# A nanobody against a Dyadobacter LuxR-type domain

The target is an HTH luxR-type domain-containing protein from Dyadobacter, and the sequence used may be just one domain of it. The binder is a nanobody of 124 residues.

Target: MSENSLLTFLDNNNSWQDLAQLLRLTKREWEVVVLLSRGLGTSDIATIICVEPKSVDNYRCKIAGKLKLKGRNKLFFYCLYNRDMLEQIYRQLLSI

Starting design: QVQLQQSGGGLVQAGGSLRLSCAASGRTSTTFYVGWFRQAPGKEREFVGGILIRSGSTTYADSVRGRFTISRDDAKATVYLQMNSLKPEDTAVYYCATFTVEDEEDTYEFEEIWGQGTQVTVSS

Structure prediction before any mutation:
């Protein structure tokens, strides 16, 4: 995991607000974000975290709302595009 | 709970230097990222720069890059903003702020904490 991905994310005038949105995600929401970033869809995620697919859809709706991402596919592509940055933040959260 | 105490502002001539301090107290091990902001009269608050506490890596807004430097003293839980080559347009109230994150049973406990601000005035 390259530190450059997180530094690139932080190197803009809106980085403070963008980081705050991500830090407000719950532990369960972070699990969903990381799995989306690896290319997994709702049914695969539901199996991995042992919930019903509807529960994963609910998590995705909540995450998209918190990140102000309109549309169902917007979250998936956001997570794919930002995989390295998201995994780097999550690794730091796990080390708390 | 973390609290931030700011110090170091004042009046300085154009071309001069100042160093601002932002001292954290409380559960300082939970601090994740410290940012500096400024707000000039009649303008919106703008980001100046920030530092990732764990790595020490810094980022800066274009308007201050090369003139301002952020550093830290971990033993004192203090972050500094060294401002060099000051210009009248740097006149503003400067704020430090931090995100704190704690691991709780079902969630990460997140807080955004702001210092009270300090006035920096650069005379022409």

Residues are numbered sequentially along each chain, with no antibody numbering scheme. All structures here are computed, and every effect on binding is a prediction, not a measurement.

The starting design lies against a largely nonpolar, helical surface. The target's Trp16, Leu19, Ala20 and Leu23 are covered by Phe32 and Tyr33 from CDR1, Phe37 from the framework, and Ala97, Phe99, Val101, Phe110 and Glu112 from CDR3. On one side, CDR2 follows the target from Glu3 to Asp11. On the other, CDR3 reaches the target's Lys27, Trp30, Leu93 and Ile96.

Each variant makes one change to the best design so far, called the parent.

## Contacts from the three loops

How would S57A, in CDR2, alter the binder's engagement with the target? It leaves predicted engagement about the same, so the parent stays. Ser57 hydrogen-bonds to the target's Glu3 and rests against its Leu7. Alanine keeps the Leu7 contact but has no hydroxyl for the bond, which therefore seems to contribute little.

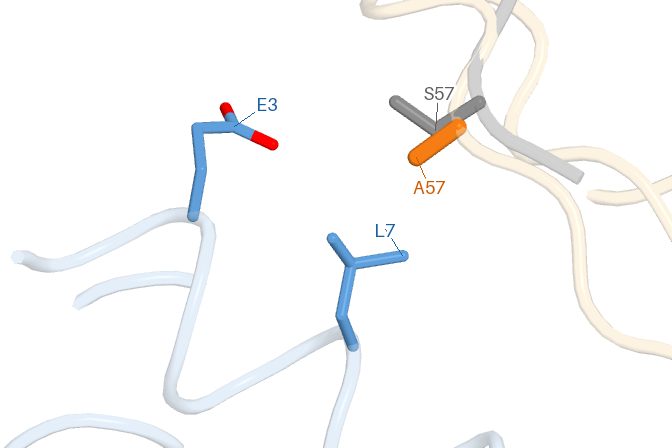
S57A beside the target's Glu3 and Leu7, with the old side chain gray, the new one orange and target residues blue, as in all the close-ups. Only one of the repeated predictions is pictured each time, with dashes for its possible hydrogen bonds; only those that persist from model to model count as bonds in the text.

Is F32E, in CDR1, a gain, a loss or a wash? It is a large predicted loss, and the change is dropped. Phe32 lies against the target's Leu19, Leu23 and Gln92. With glutamate, the binder cannot be placed reliably, so there are no new contacts to read. A likely cause is that a charged carboxylate, costly to strip of water, replaces a ring suited to covering leucines.

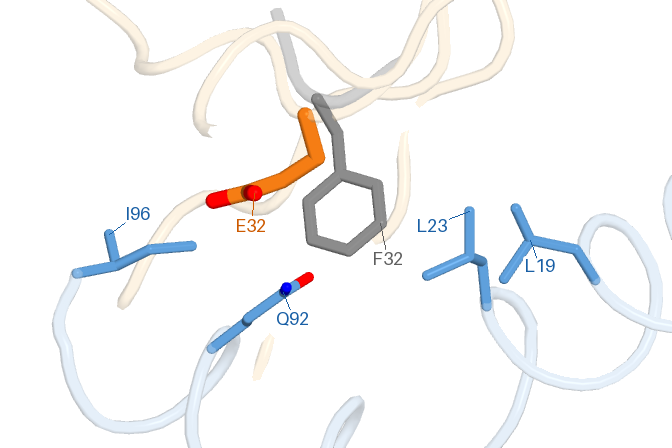
F32E with the target's Leu19, Leu23, Gln92 and Ile96.

Imagine a binder that differs from the parent only by D103P, in CDR3. How would its affinity compare? Predicted affinity is comparable, and the parent stays. Asp103 forms a salt bridge with the target's Lys27 and touches its Ile96, while proline keeps only the latter contact. Elsewhere, the binder's Thr107 meets the target's Thr26, and its Thr59 leaves the target's Leu10. The salt bridge appears dispensable.

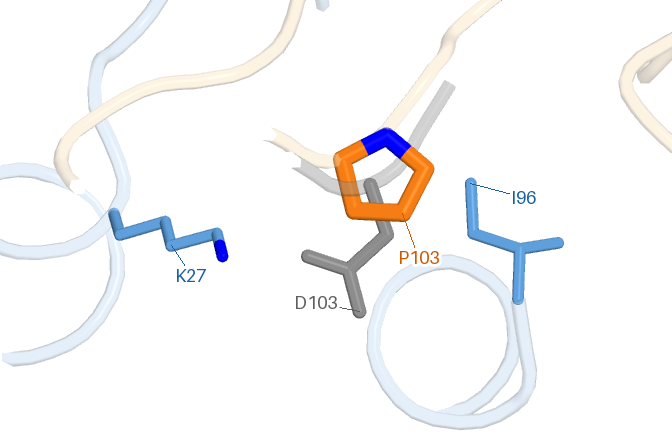
D103P with the target's Lys27 and Ile96.

## CDR3 along the Trp16 to Arg24 helix

True or false: F110V would cost the binder some of its binding. False; it is predicted to gain binding, and this variant becomes the parent. Phe110 contacts the target's Ala20, Leu23 and Arg24, and valine keeps the last two. The binder's Trp114 now reaches the target's Trp16 and its Leu52 reaches Leu7, while its Asp103 leaves Ile96. A smaller nonpolar side chain may let the surrounding surfaces settle together more comfortably.

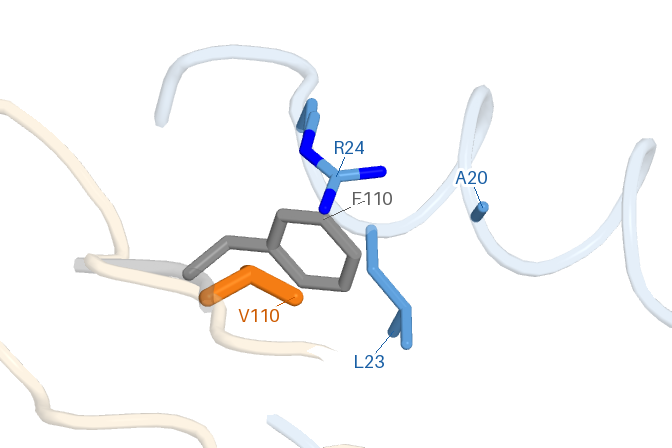
F110V with the target's Ala20, Leu23 and Arg24.

What verdict would you give F99L, also in CDR3? Favourable: predicted binding goes up, and Leu99 joins Val110 in the new parent. Leucine touches the same target residues as phenylalanine, namely Trp16, Leu19, Ala20 and Leu23. The binder also sheds contacts with the target's Leu7, Asp11 and Leu93, so the contacts alone do not explain the gain. An aliphatic side chain may fit this patch better than a flat ring.

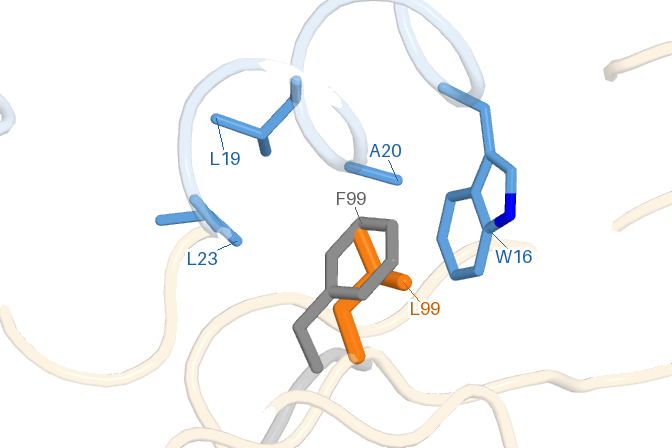
F99L with the target's Trp16, Leu19, Ala20 and Leu23.

Is binding diminished in the L99M variant? No, predicted binding is about level, and Leu99 stays. Methionine, also nonpolar and non-aromatic, covers the same target residues. The binder's Phe47 picks up contacts with the target's Asn12 and Asn13, and its Leu52 regains Leu7, while its Thr59 loses a hydrogen bond that the parent makes to Asp11. The patch seems to accept either side chain.

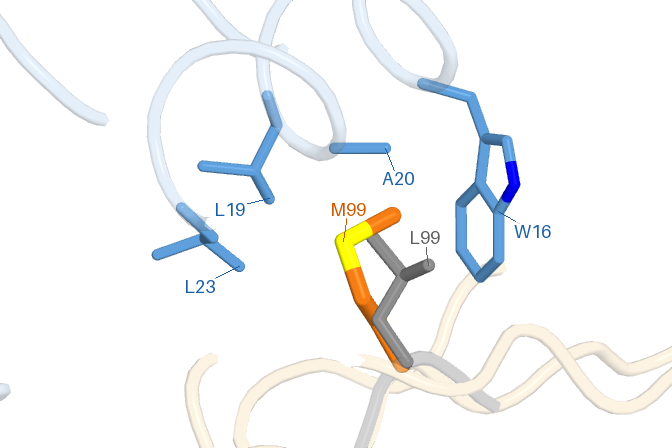
L99M with the target's Trp16, Leu19, Ala20 and Leu23.

## CDR3 around Lys27

How would Y108R alter engagement with the target? It weakens predicted engagement and is not kept. The binder's Tyr108 lies against the target's Lys27, Trp30 and Leu93, whereas arginine retains only Leu93. The backbone hydrogen bonds from the binder's Glu104 and Asp106 to Lys27 disappear too. The tyrosine ring may help hold this stretch of loop in place, and a positive charge near the lysine could be an added burden.

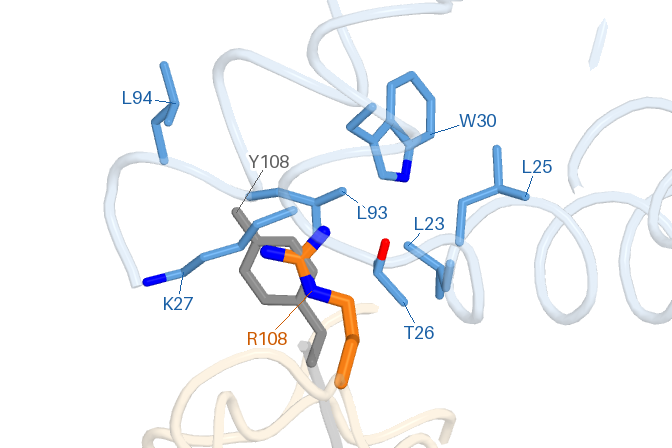
Y108R with nearby target residues, including Lys27, Trp30 and Leu93.

Is Y108M a gain, a loss or a wash? It is a predicted loss, so Tyr108 stays. Methionine keeps the target's Lys27 but gives up Trp30 and Leu93, and the same backbone hydrogen bonds vanish. The binder's Phe32 and Val101 move onto Leu93 without making up the difference. Since methionine is neutral, charge cannot be the whole problem here; the missing ring is a more likely common cause.

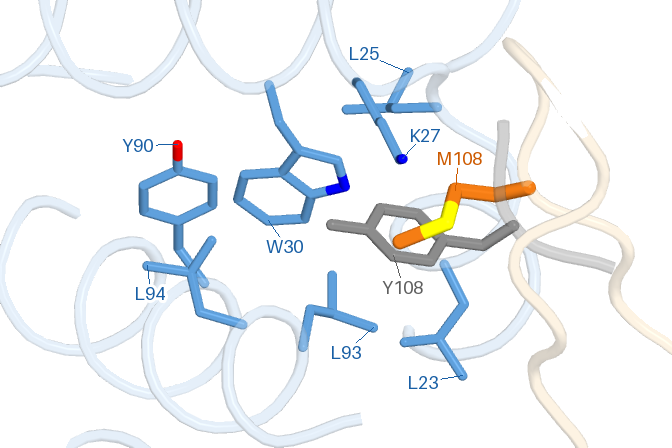
Y108M with nearby target residues, including Lys27, Trp30 and Leu93.

Picture the parent with only D103S added. How would its affinity compare? Predicted affinity is higher, and the new parent carries Ser103, Leu99 and Val110. The salt bridge to the target's Lys27 becomes a hydrogen bond, and serine also touches Ile96, which the parent's aspartate does not. The binder's Arg54 gains contact with the target's Gln92. Serine may suit a spot between a lysine and a nonpolar residue because it bonds without carrying a charge. Proline, which removed the charge in an earlier parent but offered no such bond, only broke even.

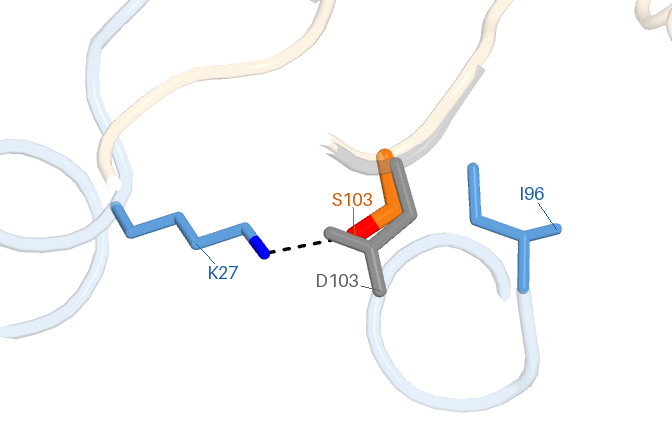
D103S with the target's Lys27 and Ile96.

## Around Trp16 and the first helix

True or false: E112V, in CDR3, would cost some binding. True; binding is predicted to fall, and Glu112 stays. Glutamate both rests against the target's Trp16 and hydrogen-bonds to it, while valine can only do the first. The binder also loses the bonds from its Ser55 and Thr59 to the target's Glu3 and Asp11, and its Asp62 comes near the like-charged Asp11. The bond to tryptophan may help set the whole binder's position.

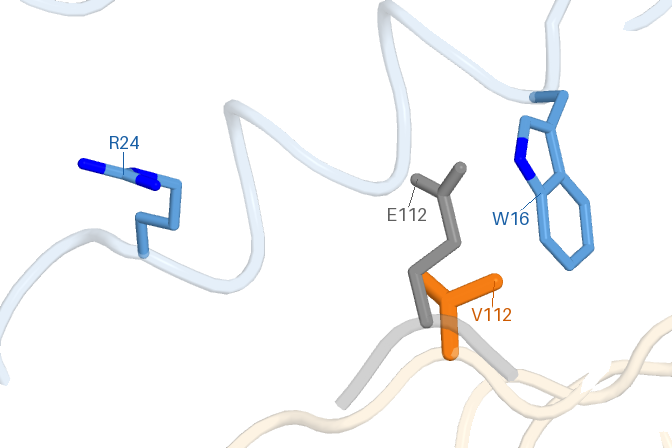
E112V with the target's Trp16 and Arg24.

What is the verdict on S57M, in CDR2? Neutral: predicted binding is flat, and the parent stays. Methionine gives up serine's hydrogen bond to the target's Glu3, keeps Leu7 and adds Leu6. The binder's Ser55 also loses its bond to Glu3, and contacts with the target's Gln92 and Ile96 thin out. Extra nonpolar bulk here brings no net benefit.

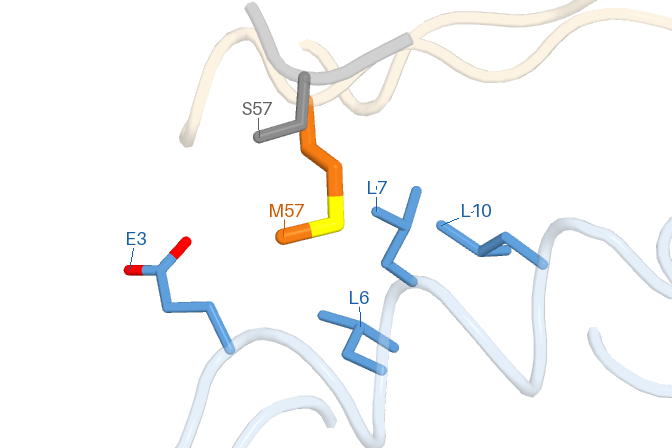
S57M with the target's Glu3, Leu6, Leu7 and Leu10.

Is binding diminished by L99I, in CDR3? No, it is predicted to hold about steady, and Leu99 stays. Isoleucine keeps the target's Trp16, Leu19 and Ala20 but misses Leu23. Meanwhile, the binder's Glu112 gains contact with Ala20 and a salt bridge to the target's Arg24. Leucine, methionine and isoleucine perform alike, suggesting that a medium-sized nonpolar side chain matters more than its exact branching.

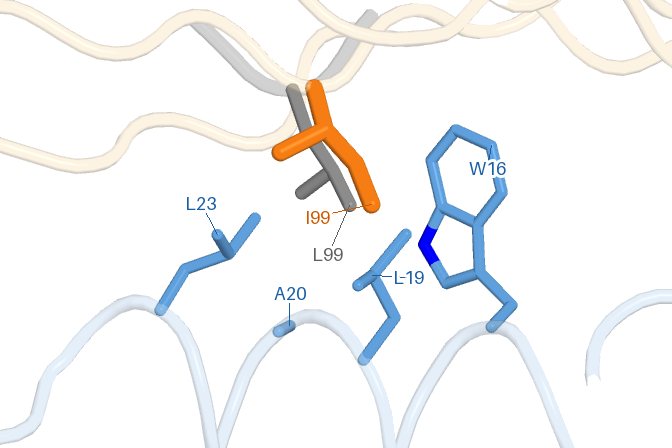
L99I with the target's Trp16, Leu19, Ala20 and Leu23.

## Along CDR3 and CDR2

How would T100V, in CDR3, alter engagement? It weakens predicted engagement, so Thr100 stays. Neither side chain makes lasting contact with the target, and the effect looks indirect. The binder's Phe32 shifts from the target's Leu19 toward Ile89, Gln92 and Leu93, while its Tyr33 and Leu52 lose the target's Leu10 and Leu6, respectively. Valine has nearly threonine's shape, so the missing hydroxyl may help organise the binder's own loops.

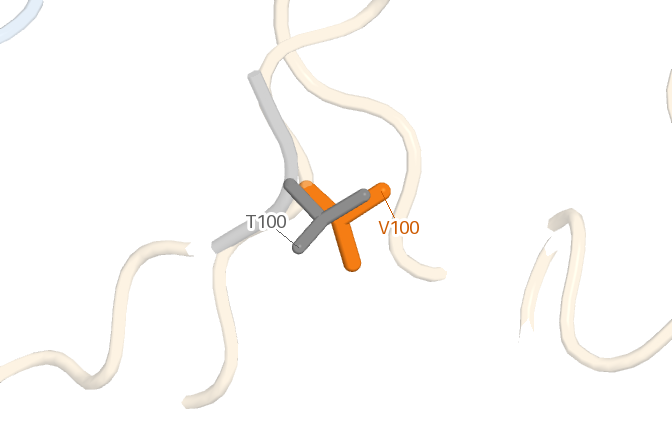
T100V, with no target residue close enough to be drawn.

Is T59H, in CDR2, a gain, a loss or a wash? It is a predicted loss, and Thr59 stays. Threonine touches the target's Leu10 and hydrogen-bonds to its Asp11. Histidine keeps the bond but loses the leucine. With both a methyl and a hydroxyl, the smaller threonine seems better matched to this boundary between nonpolar and charged surface.

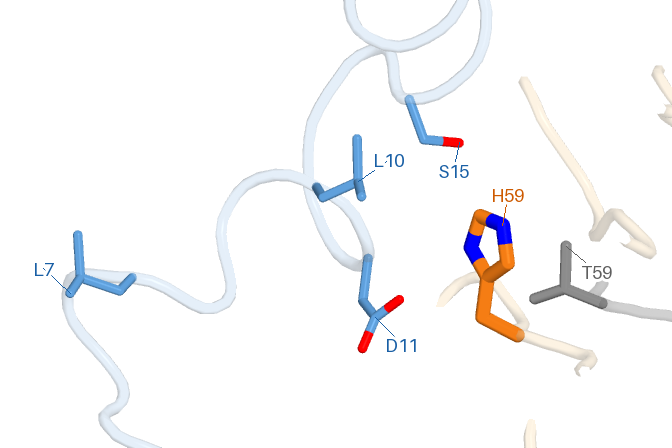
T59H with the target's Leu7, Leu10, Asp11 and Ser15.

Suppose the only difference from the parent is Y108Q, in CDR3. How would affinity compare? Predicted affinity is lower, and Tyr108 stays. Glutamine leaves the target's Lys27, Trp30 and Leu93, instead touching Leu25 and hydrogen-bonding to the backbone of Leu23 and Leu25. The binder's Ser103 loses both Lys27 and Ile96. Charged, nonpolar and polar replacements all lose Trp30 and disturb the bonds to Lys27, which suggests that tyrosine's broad ring supports this whole corner.

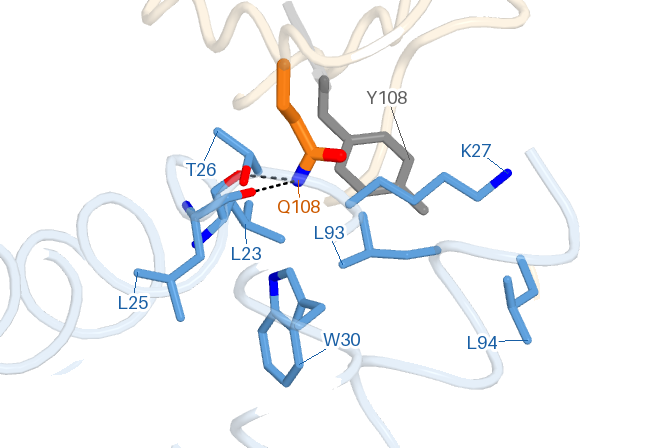
Y108Q with nearby target residues, including Leu23, Leu25, Lys27, Trp30 and Leu93.

## CDR2 near Glu3 and Leu6

True or false: S57V would cost some binding. False; predicted binding is retained at about the same level, and the parent stays. Valine trades serine's contacts with the target's Glu3 and Leu7 for one with Leu6, and the binder's Ser55 again loses its bond to Glu3. As with alanine and methionine, the position seems to ask little of its side chain.

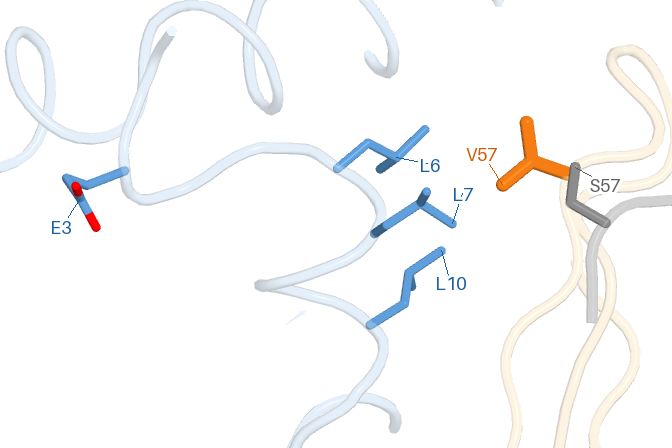
S57V with the target's Glu3, Leu6, Leu7 and Leu10.

What verdict does L52F earn? Neutral: predicted binding barely moves, and Leu52 stays. Leucine lies against the target's Leu6 and Leu10. The larger ring keeps Leu6, leaves Leu10 and reaches Leu19, Ile89 and Gln92. However, the binder's Phe32 shifts off Leu19 toward the target's Leu93 and Ile96, so the ring may be redistributing the packing more than improving it.

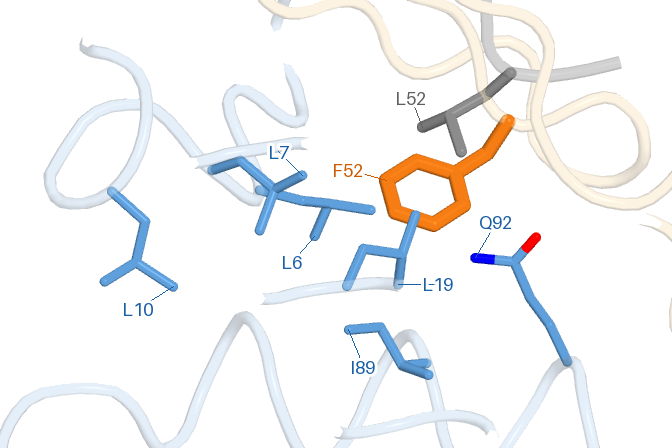
L52F with the target's Leu6, Leu7, Leu10, Leu19, Ile89 and Gln92.

Is binding diminished in the S55H variant? No, it is predicted to be about the same, and the parent stays. Serine's hydrogen bond to the target's Glu3 gives way to a histidine bond to Gln88 and contact with Leu6. The exchange appears even, another sign that bonding to Glu3 is optional.

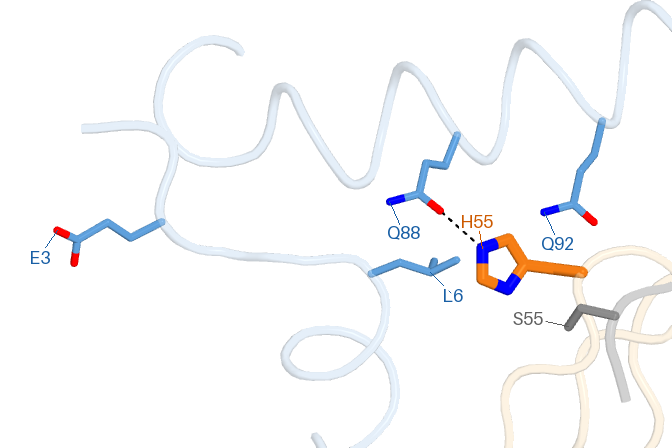
S55H with the target's Glu3, Leu6, Gln88 and Gln92.

## What this target wants from a binder

The best design carries F110V, F99L and D103S, all in CDR3. Its predicted binding is far better than that of the starting design, and its interface is modelled with confidence.

Final design: QVQLQQSGGGLVQAGGSLRLSCAASGRTSTTFYVGWFRQAPGKEREFVGGILIRSGSTTYADSVRGRFTISRDDAKATVYLQMNSLKPEDTAVYYCATLTVESEEDTYEVEEIWGQGTQVTVSS

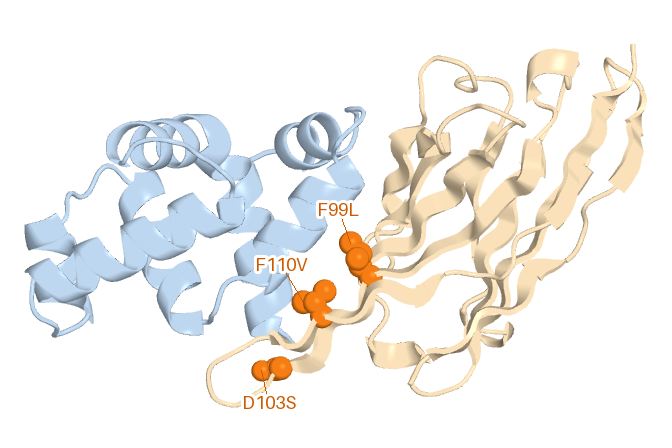
The whole final complex, with the target pale blue, the binder pale orange and the side chains that differ from the start as orange spheres.

The predictions favour a well-fitted nonpolar cover over the target's Trp16, Leu19, Ala20 and Leu23. On the binder, that means keeping Phe32, with leucine, methionine or isoleucine at 99 and a compact valine at 110. Tyr33, Phe37, Ala97 and Val101 also line this surface, though their roles are untested.

Around that centre, they favour Tyr108 against the target's Lys27, Trp30 and Leu93, a small neutral hydrogen-bonding side chain at 103, Glu112 bonded to the target's Trp16, and Thr59 spanning the target's Leu10 and Asp11. The binder's Thr100 is worth keeping even without a steady target contact. Binder positions 52, 55 and 57 tolerate the replacements tried but gain nothing from them.

Above all, the predictions argue against a negative charge at binder position 32. They also disfavour replacing the ring at 108 with a flexible chain, putting valine at 100 or 112, putting histidine at 59, and keeping bulky phenylalanines at 99 and 110.